# Side-chain replacements in a minibinder against a Pseudonocardiaceae regulatory protein

The target is a regulatory protein from Pseudonocardiaceae, or possibly one domain of it.

Target sequence: MATIKVDITGTRYTVGAAPRPKNDMDGRQRTDRQTGTPLFTTQLVKVDAEGAEILTITTPGAPQVEQGAEVRPVGLVAIPWQQGQRAGVAFKADRIEPAHAQASKAS

Starting binder sequence: SNFFNGVSESLQERLFDLALEWVEAGRRDADAFAREVERRLRARGVEPKPEYVDVFVDVNVDFFMEKRGLSFFSQ

Predicted complex (target, then binder):
Amino acid sequence: MATIKVDITGTRYTVGAAPRPKNDMDGRQRTDRQTGTPLFTTQLVKVDAEGAEILTITTPGAPQVEQGAEVRPVGLVAIPWQQGQRAGVAFKADRIEPAHAQASKAS
Amino acid sequence: SNFFNGVSESLQERLFDLALEWVEAGRRDADAFAREVERRLRARGVEPKPEYVDVFVDVNVDFFMEKRGLSFFSQ
Repeated sequence: MATIKVDITGTRYTVGAAPRPKNDMDGRQRTDRQTGTPLFTTQLVKVDAEGAEILTITTPGAPQVEQGAEVRPVGLVAIPWQQGQRAGVAFKADRIEPAHAQASKAS
Repeated sequence: SNFFNGVSESLQERLFDLALEWVEAGRRDADAFAREVERRLRARGVEPKPEYVDVFVDVNVDFFMEKRGLSFFSQ
């Protein structure tokens, strides 16, 4: 299994489902085992020249973003997995921040 | 189905069986399960990558929780 860095150049992301605690089956919030930081998931709609796609991104800590906001996933990685006939991709990022803050910085 | 580099097929299957046993025993603490997976990998000389362990746990815990919710609990 490999961790693949995702190039976000030319891609726009917007928040679908707002950030929520990443919970286990008992509803207890999962944590980063190395730091103790609570984990969150955020649904992003990724749009590029190929079309639109929905990603669920795990981050340490709660992103300070709202549904519908344009955002930038920093340190976005994909972790492809396969188990028997099941396959998929897990996504995580170091943080998710408002794209507005980066856009104003770039001007 | 090789979540972990340098791990035998039999250890991979044992970890999968452990996930099933964990869920069937009514144990629901995913972080505790992740720590047990790491312990077993270290016992075999494999230093776990936390992100791979997290994906293994997510995939198997979510899978068995979905199945158990459909077949064991009446909703």

All structures and effects described here are computational predictions, judged at the binding interface, and none is measured.

## Mutant 1: D31N, Y52L, D58I

Which direction does the predicted affinity move with D31N, Y52L and D58I?

Result: Downward, so the starting design remains the running best. In that design, binder D31 on helix 2 forms a salt bridge with target R30 and hydrogen bonds with target T31. On helix 3, binder D58 pairs with target K22 and R30, while binder Y52 lies against target M1, A2 and I79. The mutant cannot be placed reliably on the target. Removing acids from a basic patch is a plausible cause, though no replacement is tested alone here.

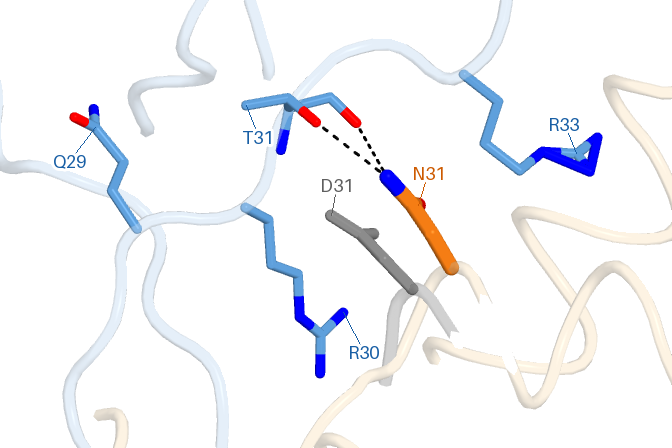
D31N near target Q29, R30, T31 and R33, with the old side chain gray, the new one orange and target residues blue. Dashes in these pictures mark polar contacts in a single prediction; some don't hold up in repeat predictions, and the text doesn't count them.

## Mutant 2: S1Q, R27V, Y52I

How would you characterise the predicted binding outcome of S1Q, R27V and Y52I?

Result: Essentially unchanged binding, and the running best stays. Binder position 1 trades contact with target Q83 for a brush with Q82, and loop position 27 only grazes target M25 either way. Binder I52 still rests on target M1 but lacks the tyrosine's hydrogen bond to that backbone and its reach to A2 and I79. Those contacts may be dispensable, or offset by new hydrogen bonds elsewhere.

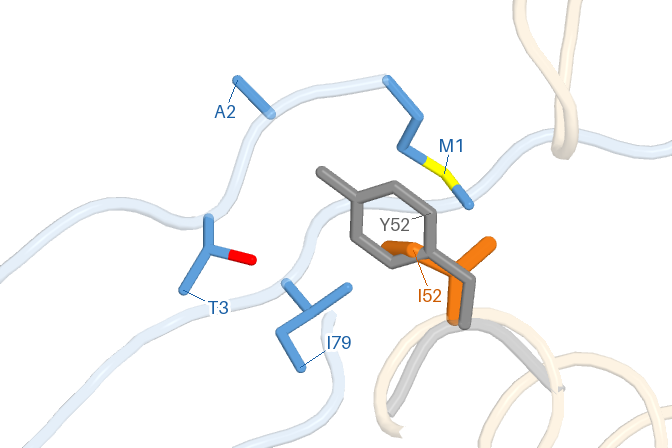
Y52I beside target M1, A2, T3 and I79.

## Mutant 3: F3S, D29A, D31N

Is the binder predicted to be worse than the running best after F3S, D29A and D31N?

Result: Yes, it is predicted to bind worse and is set aside. Binder F3 had nestled against target M1, W81 and Q83, and binder D29 had paired with target R28. The new contacts are uncertain. D31N appears in both setbacks so far, but losing the aromatic ring could matter as much.

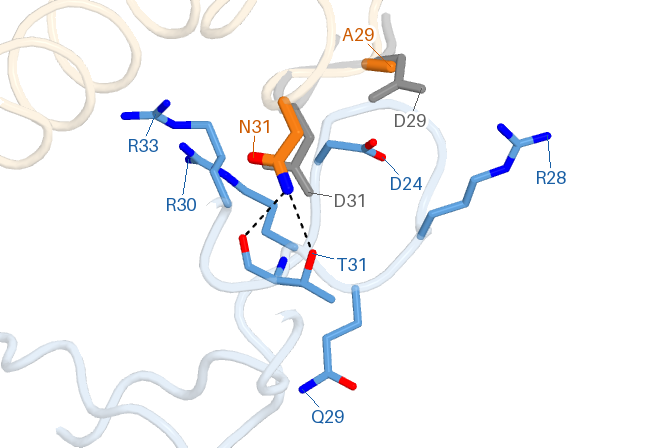
D31N and D29A near target D24, R28, R30 and T31.

## Mutant 4: D29S

Which way does the modelled affinity move with D29S?

Result: Nowhere to speak of, and the running best stays. Binder D29 sits in a loop between an attractive charge, target R28, and a repulsive one, target D24. Serine removes both interactions and only grazes target D24, so the effects may cancel.

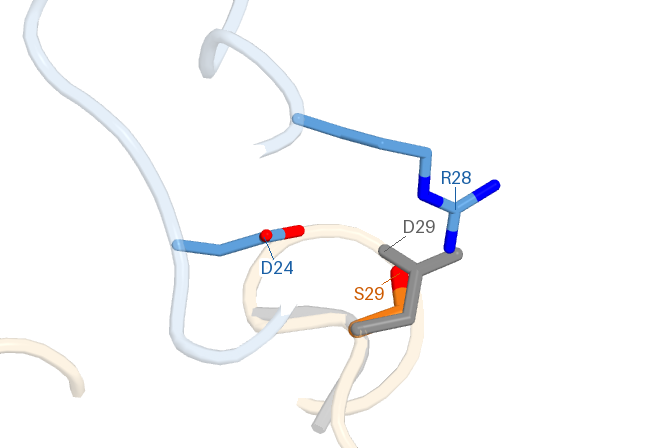
D29S with target D24 and R28.

## Mutant 5: E38K, D54T, D58A

What is the predicted binding outcome of E38K, D54T and D58A?

Result: Severely impaired binding, and the mutant is dropped. Binder E38 on helix 2 and D54 on helix 3 had both paired with target R33, and binder D58 with target K22 and R30. No dependable complex emerges. Removing these acids and adding a lysine probably spoils the charge match with this basic region.

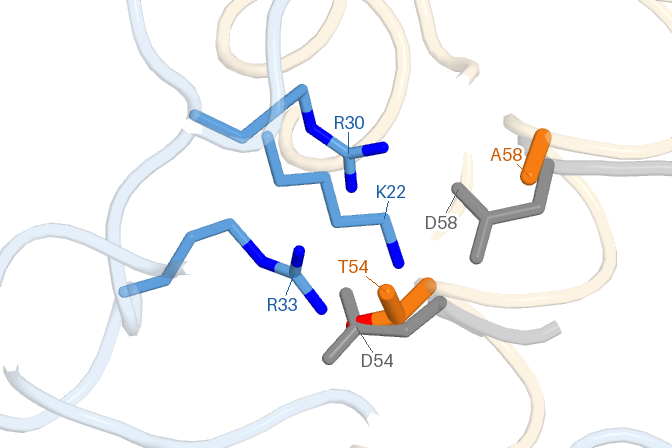
D54T and D58A near target K22, R30 and R33, with the mutant laid onto the earlier design's pose.

## Mutant 6: F16Q

Is the binder expected to be worse than the running best after F16Q?

Result: No, it is expected to bind about the same, and F16 stays. Both side chains reach from helix 1 to lie against target Q83, so this contact apparently needs no aromatic ring.

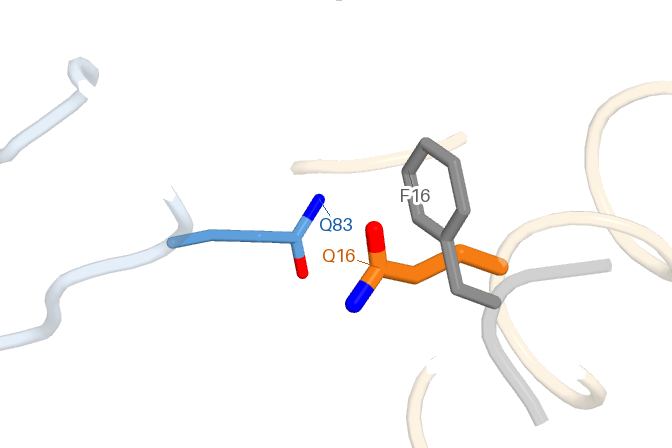
F16Q beside target Q83.

## Mutant 7: V61I, F72Y, F73Q

Which direction does the computed affinity take with V61I, F72Y and F73Q?

Result: Upward, and all three replacements enter the running best. Binder V61 on helix 3 had no lasting contact, whereas the slightly longer isoleucine reaches the hydrophobic side chain of target M25. Binder tail positions 72 and 73 make no stable contact before or after. The added packing is the most visible explanation, but the tail may contribute too.

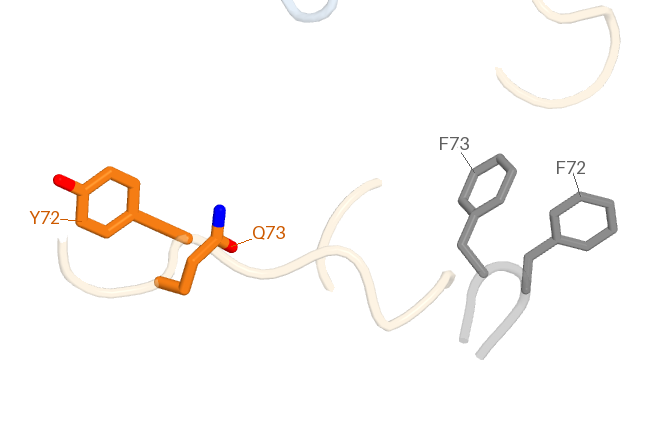
F72Y and F73Q, with the old binder laid onto the new pose and no target residue close enough to draw.

## Mutant 8: D31W, R35W, F56A

How would you describe predicted binding after D31W, R35W and F56A?

Result: Greatly impaired, so none is kept. Binder R35 had only skimmed target R33, and binder F56 target Q83. Tryptophan at binder position 31 cannot reproduce the salt bridge to target R30 and may crowd that polar loop. F56A might also weaken the binder's own core, but without a trustworthy placement these causes remain guesses.

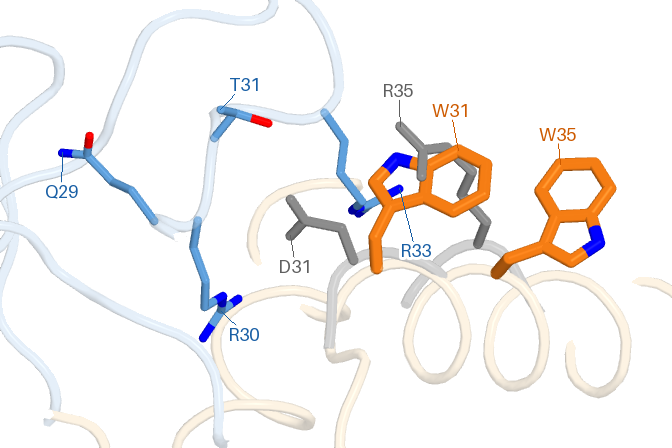
D31W and R35W near target Q29, R30, T31 and R33.

## Mutant 9: N2D, F3L, D58M

Do N2D, F3L and D58M make a worse predicted binder than the running best?

Result: Yes, far worse, and they are discarded. Binder N2 had hydrogen bonded to the backbone of target M1 and Q82, next to the site filled by binder F3. How the mutant would sit is unresolved. It alters that N-terminal grip and also removes the acid facing target K22 and R30, so it may weaken separate anchors at once.

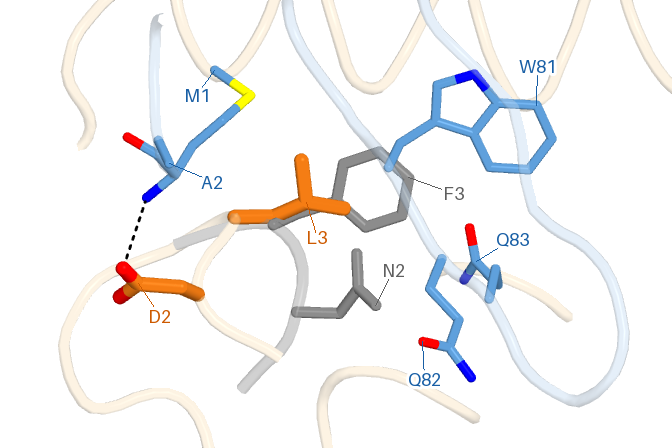
F3L and N2D near target M1, W81, Q82 and Q83.

## Mutant 10: V59W

Where does the predicted affinity go with V59W?

Result: Downward, so valine stays. Binder V59 on helix 3 sits against target W81. The mutant yields no convincing bound arrangement, which suggests that this spot lacks room for a bulky indole ring.

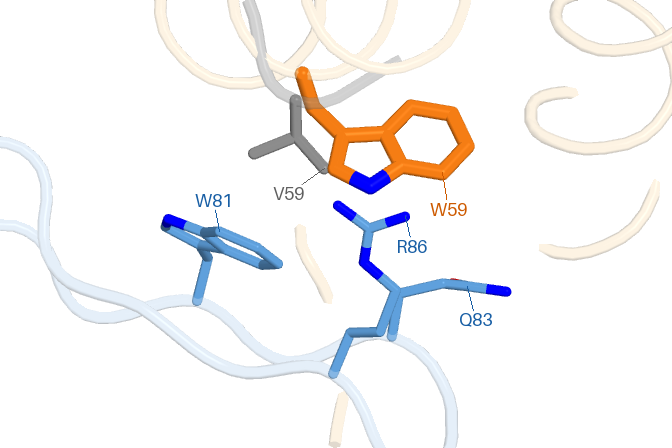
V59W near target W81, Q83 and R86.

## Mutant 11: Y52L

What binding outcome is computed for Y52L alone?

Result: Roughly unchanged binding, and the running best keeps tyrosine. Leucine retains contact with target M1 but gives up the hydrogen bond and the packing against target A2 and I79. This suggests that the decline in mutant 1 comes mainly from D31N, D58I or both.

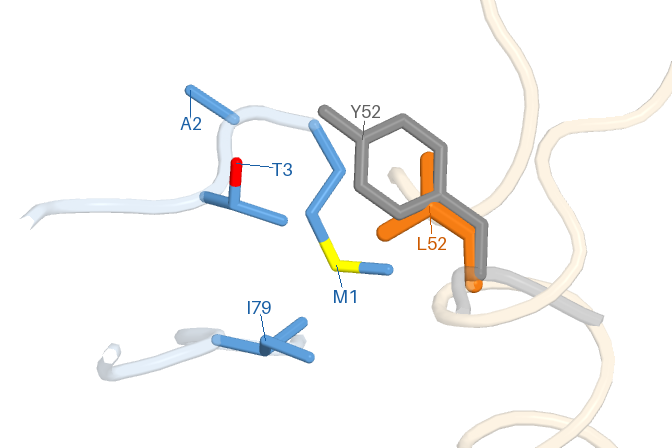
Y52L beside target M1, A2, T3 and I79.

## Mutant 12: Y52S

Is the binder predicted to be worse than the running best after Y52S?

Result: No, it is predicted to bind about the same, and nothing is carried forward. Serine loses nearly all the tyrosine's contacts and merely brushes target M1. A residue can evidently look well connected yet contribute little.

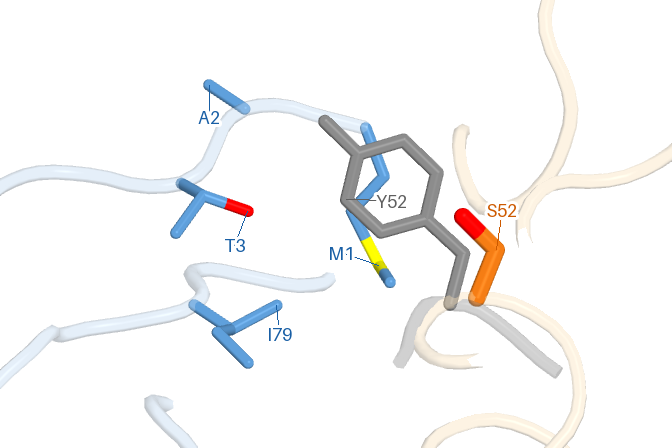
Y52S beside target M1, A2, T3 and I79.

## Mutant 13: N5P

Which direction does the modelled affinity move with N5P?

Result: Nowhere; it stays about level, and the running best is unchanged. In the binder's N-terminal loop, asparagine and proline each make only glancing contact with target M1. Binder Y52 slips off target I79 at no evident cost.

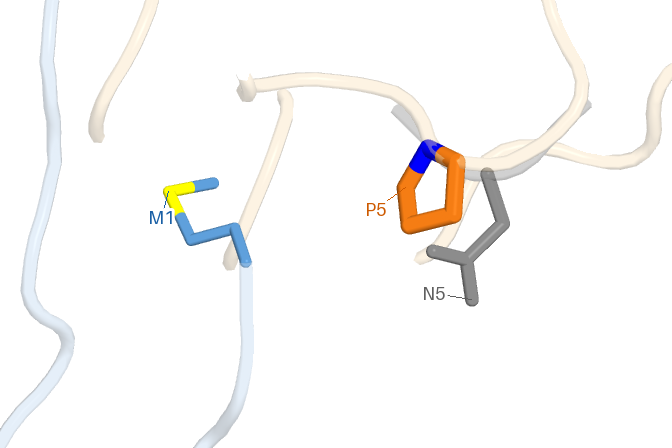
N5P beside target M1.

## Mutant 14: D54E

How would you characterise the predicted outcome of D54E?

Result: Binding is about unchanged, and aspartate stays. Binder D54 pairs with target R30 and R33, while the longer glutamate turns to target K92, and binder D31 picks up target R33. The basic patch seems able to exchange partners when the binder keeps its negative charge.

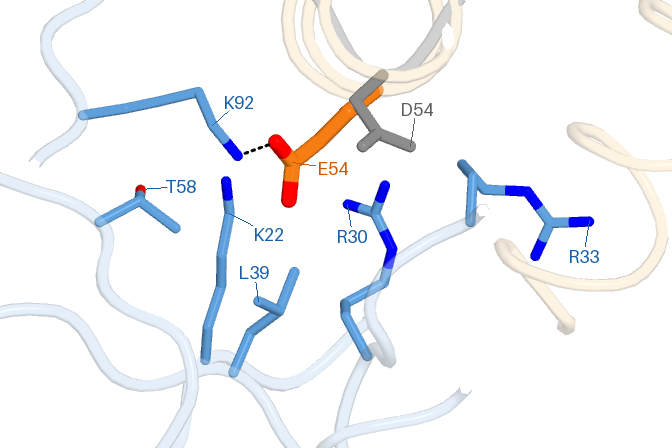
D54E among target K22, R30, R33 and K92.

## Mutant 15: A30P, V55A, M65P

Is predicted binding worse than the running best's after A30P, V55A and M65P?

Result: Yes, much worse, and the mutant is dropped. The backbone of binder A30 had hydrogen bonded to target D24. Binder V55 had filled a hydrophobic patch of target M1, I79, W81 and A90, and binder M65 had touched target M25. No reliable complex is found. Alanine probably underfills the patch, while the prolines, lacking a backbone NH, could disturb their helices.

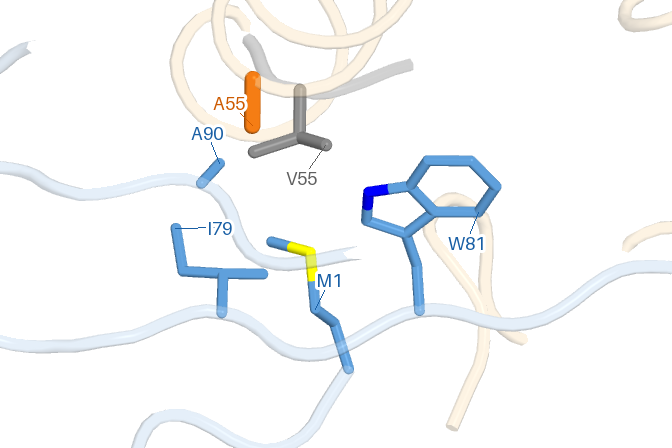
V55A among target M1, I79, W81 and A90.

## Mutant 16: Q12D, A30L, R44N

Which way does the predicted affinity move with Q12D, A30L and R44N?

Result: Upward, and all three join the running best. Binder L30 loses alanine's backbone hydrogen bond but spreads across target D24, M25 and R30. Binder D12 only grazes target Q83, and binder position 44 has no lasting contact. Broader packing by leucine is a reasonable explanation, although it is not isolated and contacts also shift elsewhere.

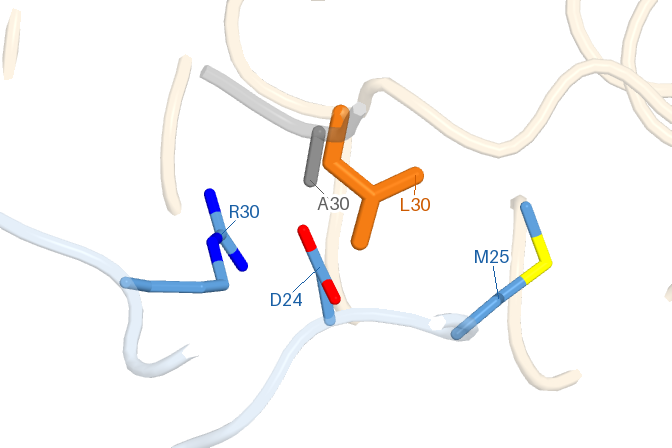
A30L beside target D24, M25 and R30.

## Mutant 17: N5R, L30F, P50Q

What binding outcome is predicted for N5R, L30F and P50Q?

Result: Impaired binding, so the running best stays. Binder R5 loses the hydrogen bond that N5 now makes to the backbone of target M1. Binder F30 touches the same residues as leucine, and binder Q50 on helix 3 adds hydrogen bonds to target D32, R33 and Q34. Since contacts are mostly gained, they do not readily explain the decline.

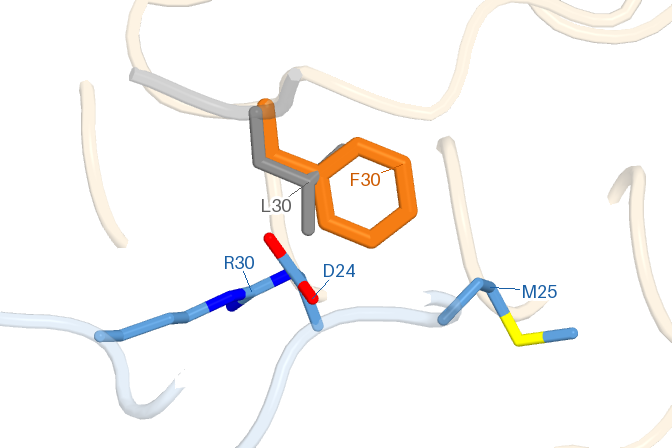
L30F beside target D24, M25 and R30.

## Mutant 18: N5P

Is the binder predicted to be worse than the current running best after N5P?

Result: No, it is predicted to bind better and becomes the running best. Proline gives up the hydrogen bond to target M1, but binder N2 gains backbone hydrogen bonds with target M1 and Q82, and binder S1 moves from target G84 to Q83. Proline may stiffen the loop in a useful shape. The same replacement is neutral in mutant 13, so its benefit appears to depend on the rest of the sequence.

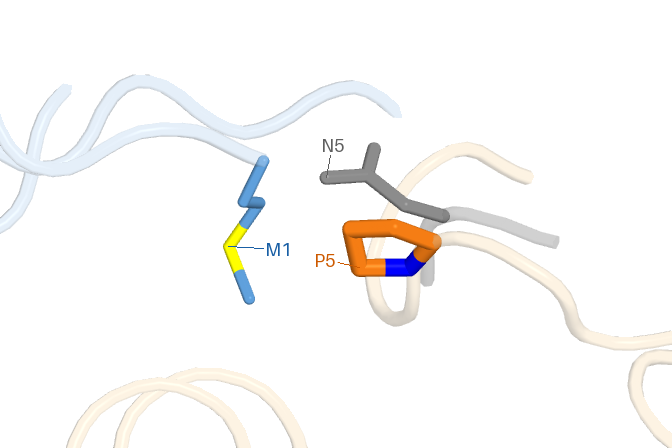
N5P next to target M1.

## Mutant 19: N60D

Which direction does the computed affinity move with N60D?

Result: Sharply downward, and asparagine stays. On helix 3, binder D60 keeps the hydrogen bond to target Q83 and adds a salt bridge with target R86. Elsewhere, binder E38 loses packing against target R33, and binder D54 its bridge to target R30. These changes hardly explain so large a drop; one possibility is the cost of partly burying a new charge.

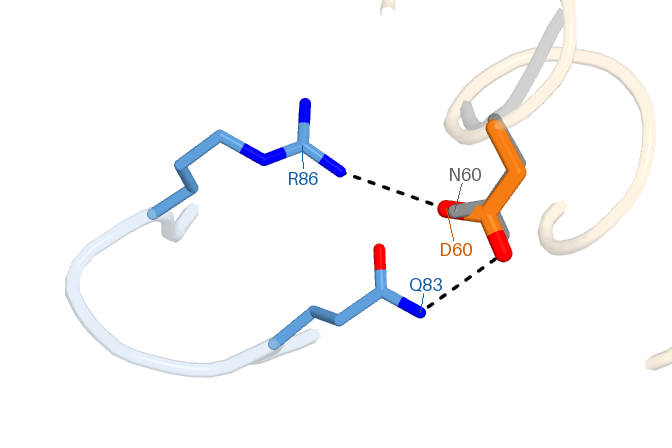
N60D with target Q83 and R86.

## The final design

The overall best is mutant 18, which carries N5P, Q12D, A30L, R44N, V61I, F72Y and F73Q. It is predicted to bind far better than the starting design, with a confidently modelled interface.

Final sequence: SNFFPGVSESLDERLFDLALEWVEAGRRDLDAFAREVERRLRANGVEPKPEYVDVFVDVNIDFFMEKRGLSYQSQ

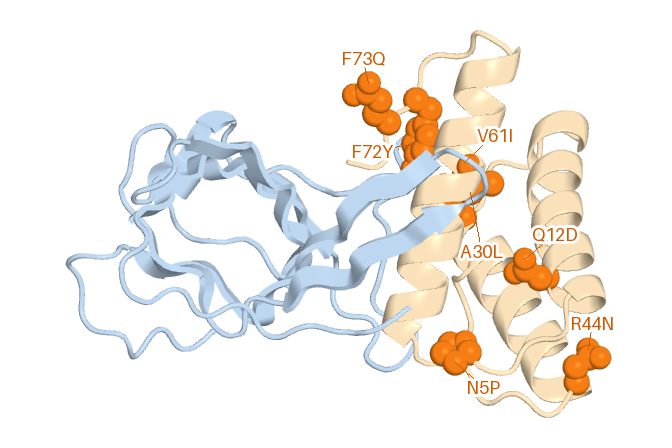
The whole final complex, with the target pale blue, the binder pale orange and side chains that differ from the start as orange spheres.

## What this target wants from a binder

The predictions favor acids at binder positions 31, 38, 54 and 58, facing target K22, R30 and R33. Every mutant that removes any of them fares worse, though always with other replacements present.

They also favor moderately sized hydrophobic side chains: binder V55 and V59 against the surface around target W81, and binder L30 and I61 around target M25. At the N-terminus, the favored design has binder N2 and F3 against target M1 and W81 to Q83, apparently supported by binder P5. Among these positions, only 5 and 59 are tested alone. Binder positions 16, 29 and 52 tolerate the single replacements tried.

The predictions argue against stripping acids from the face that meets the basic patch, placing tryptophan at binder position 59 or aspartate at 60, and combining a smaller residue at 55 with prolines at 30 and 65.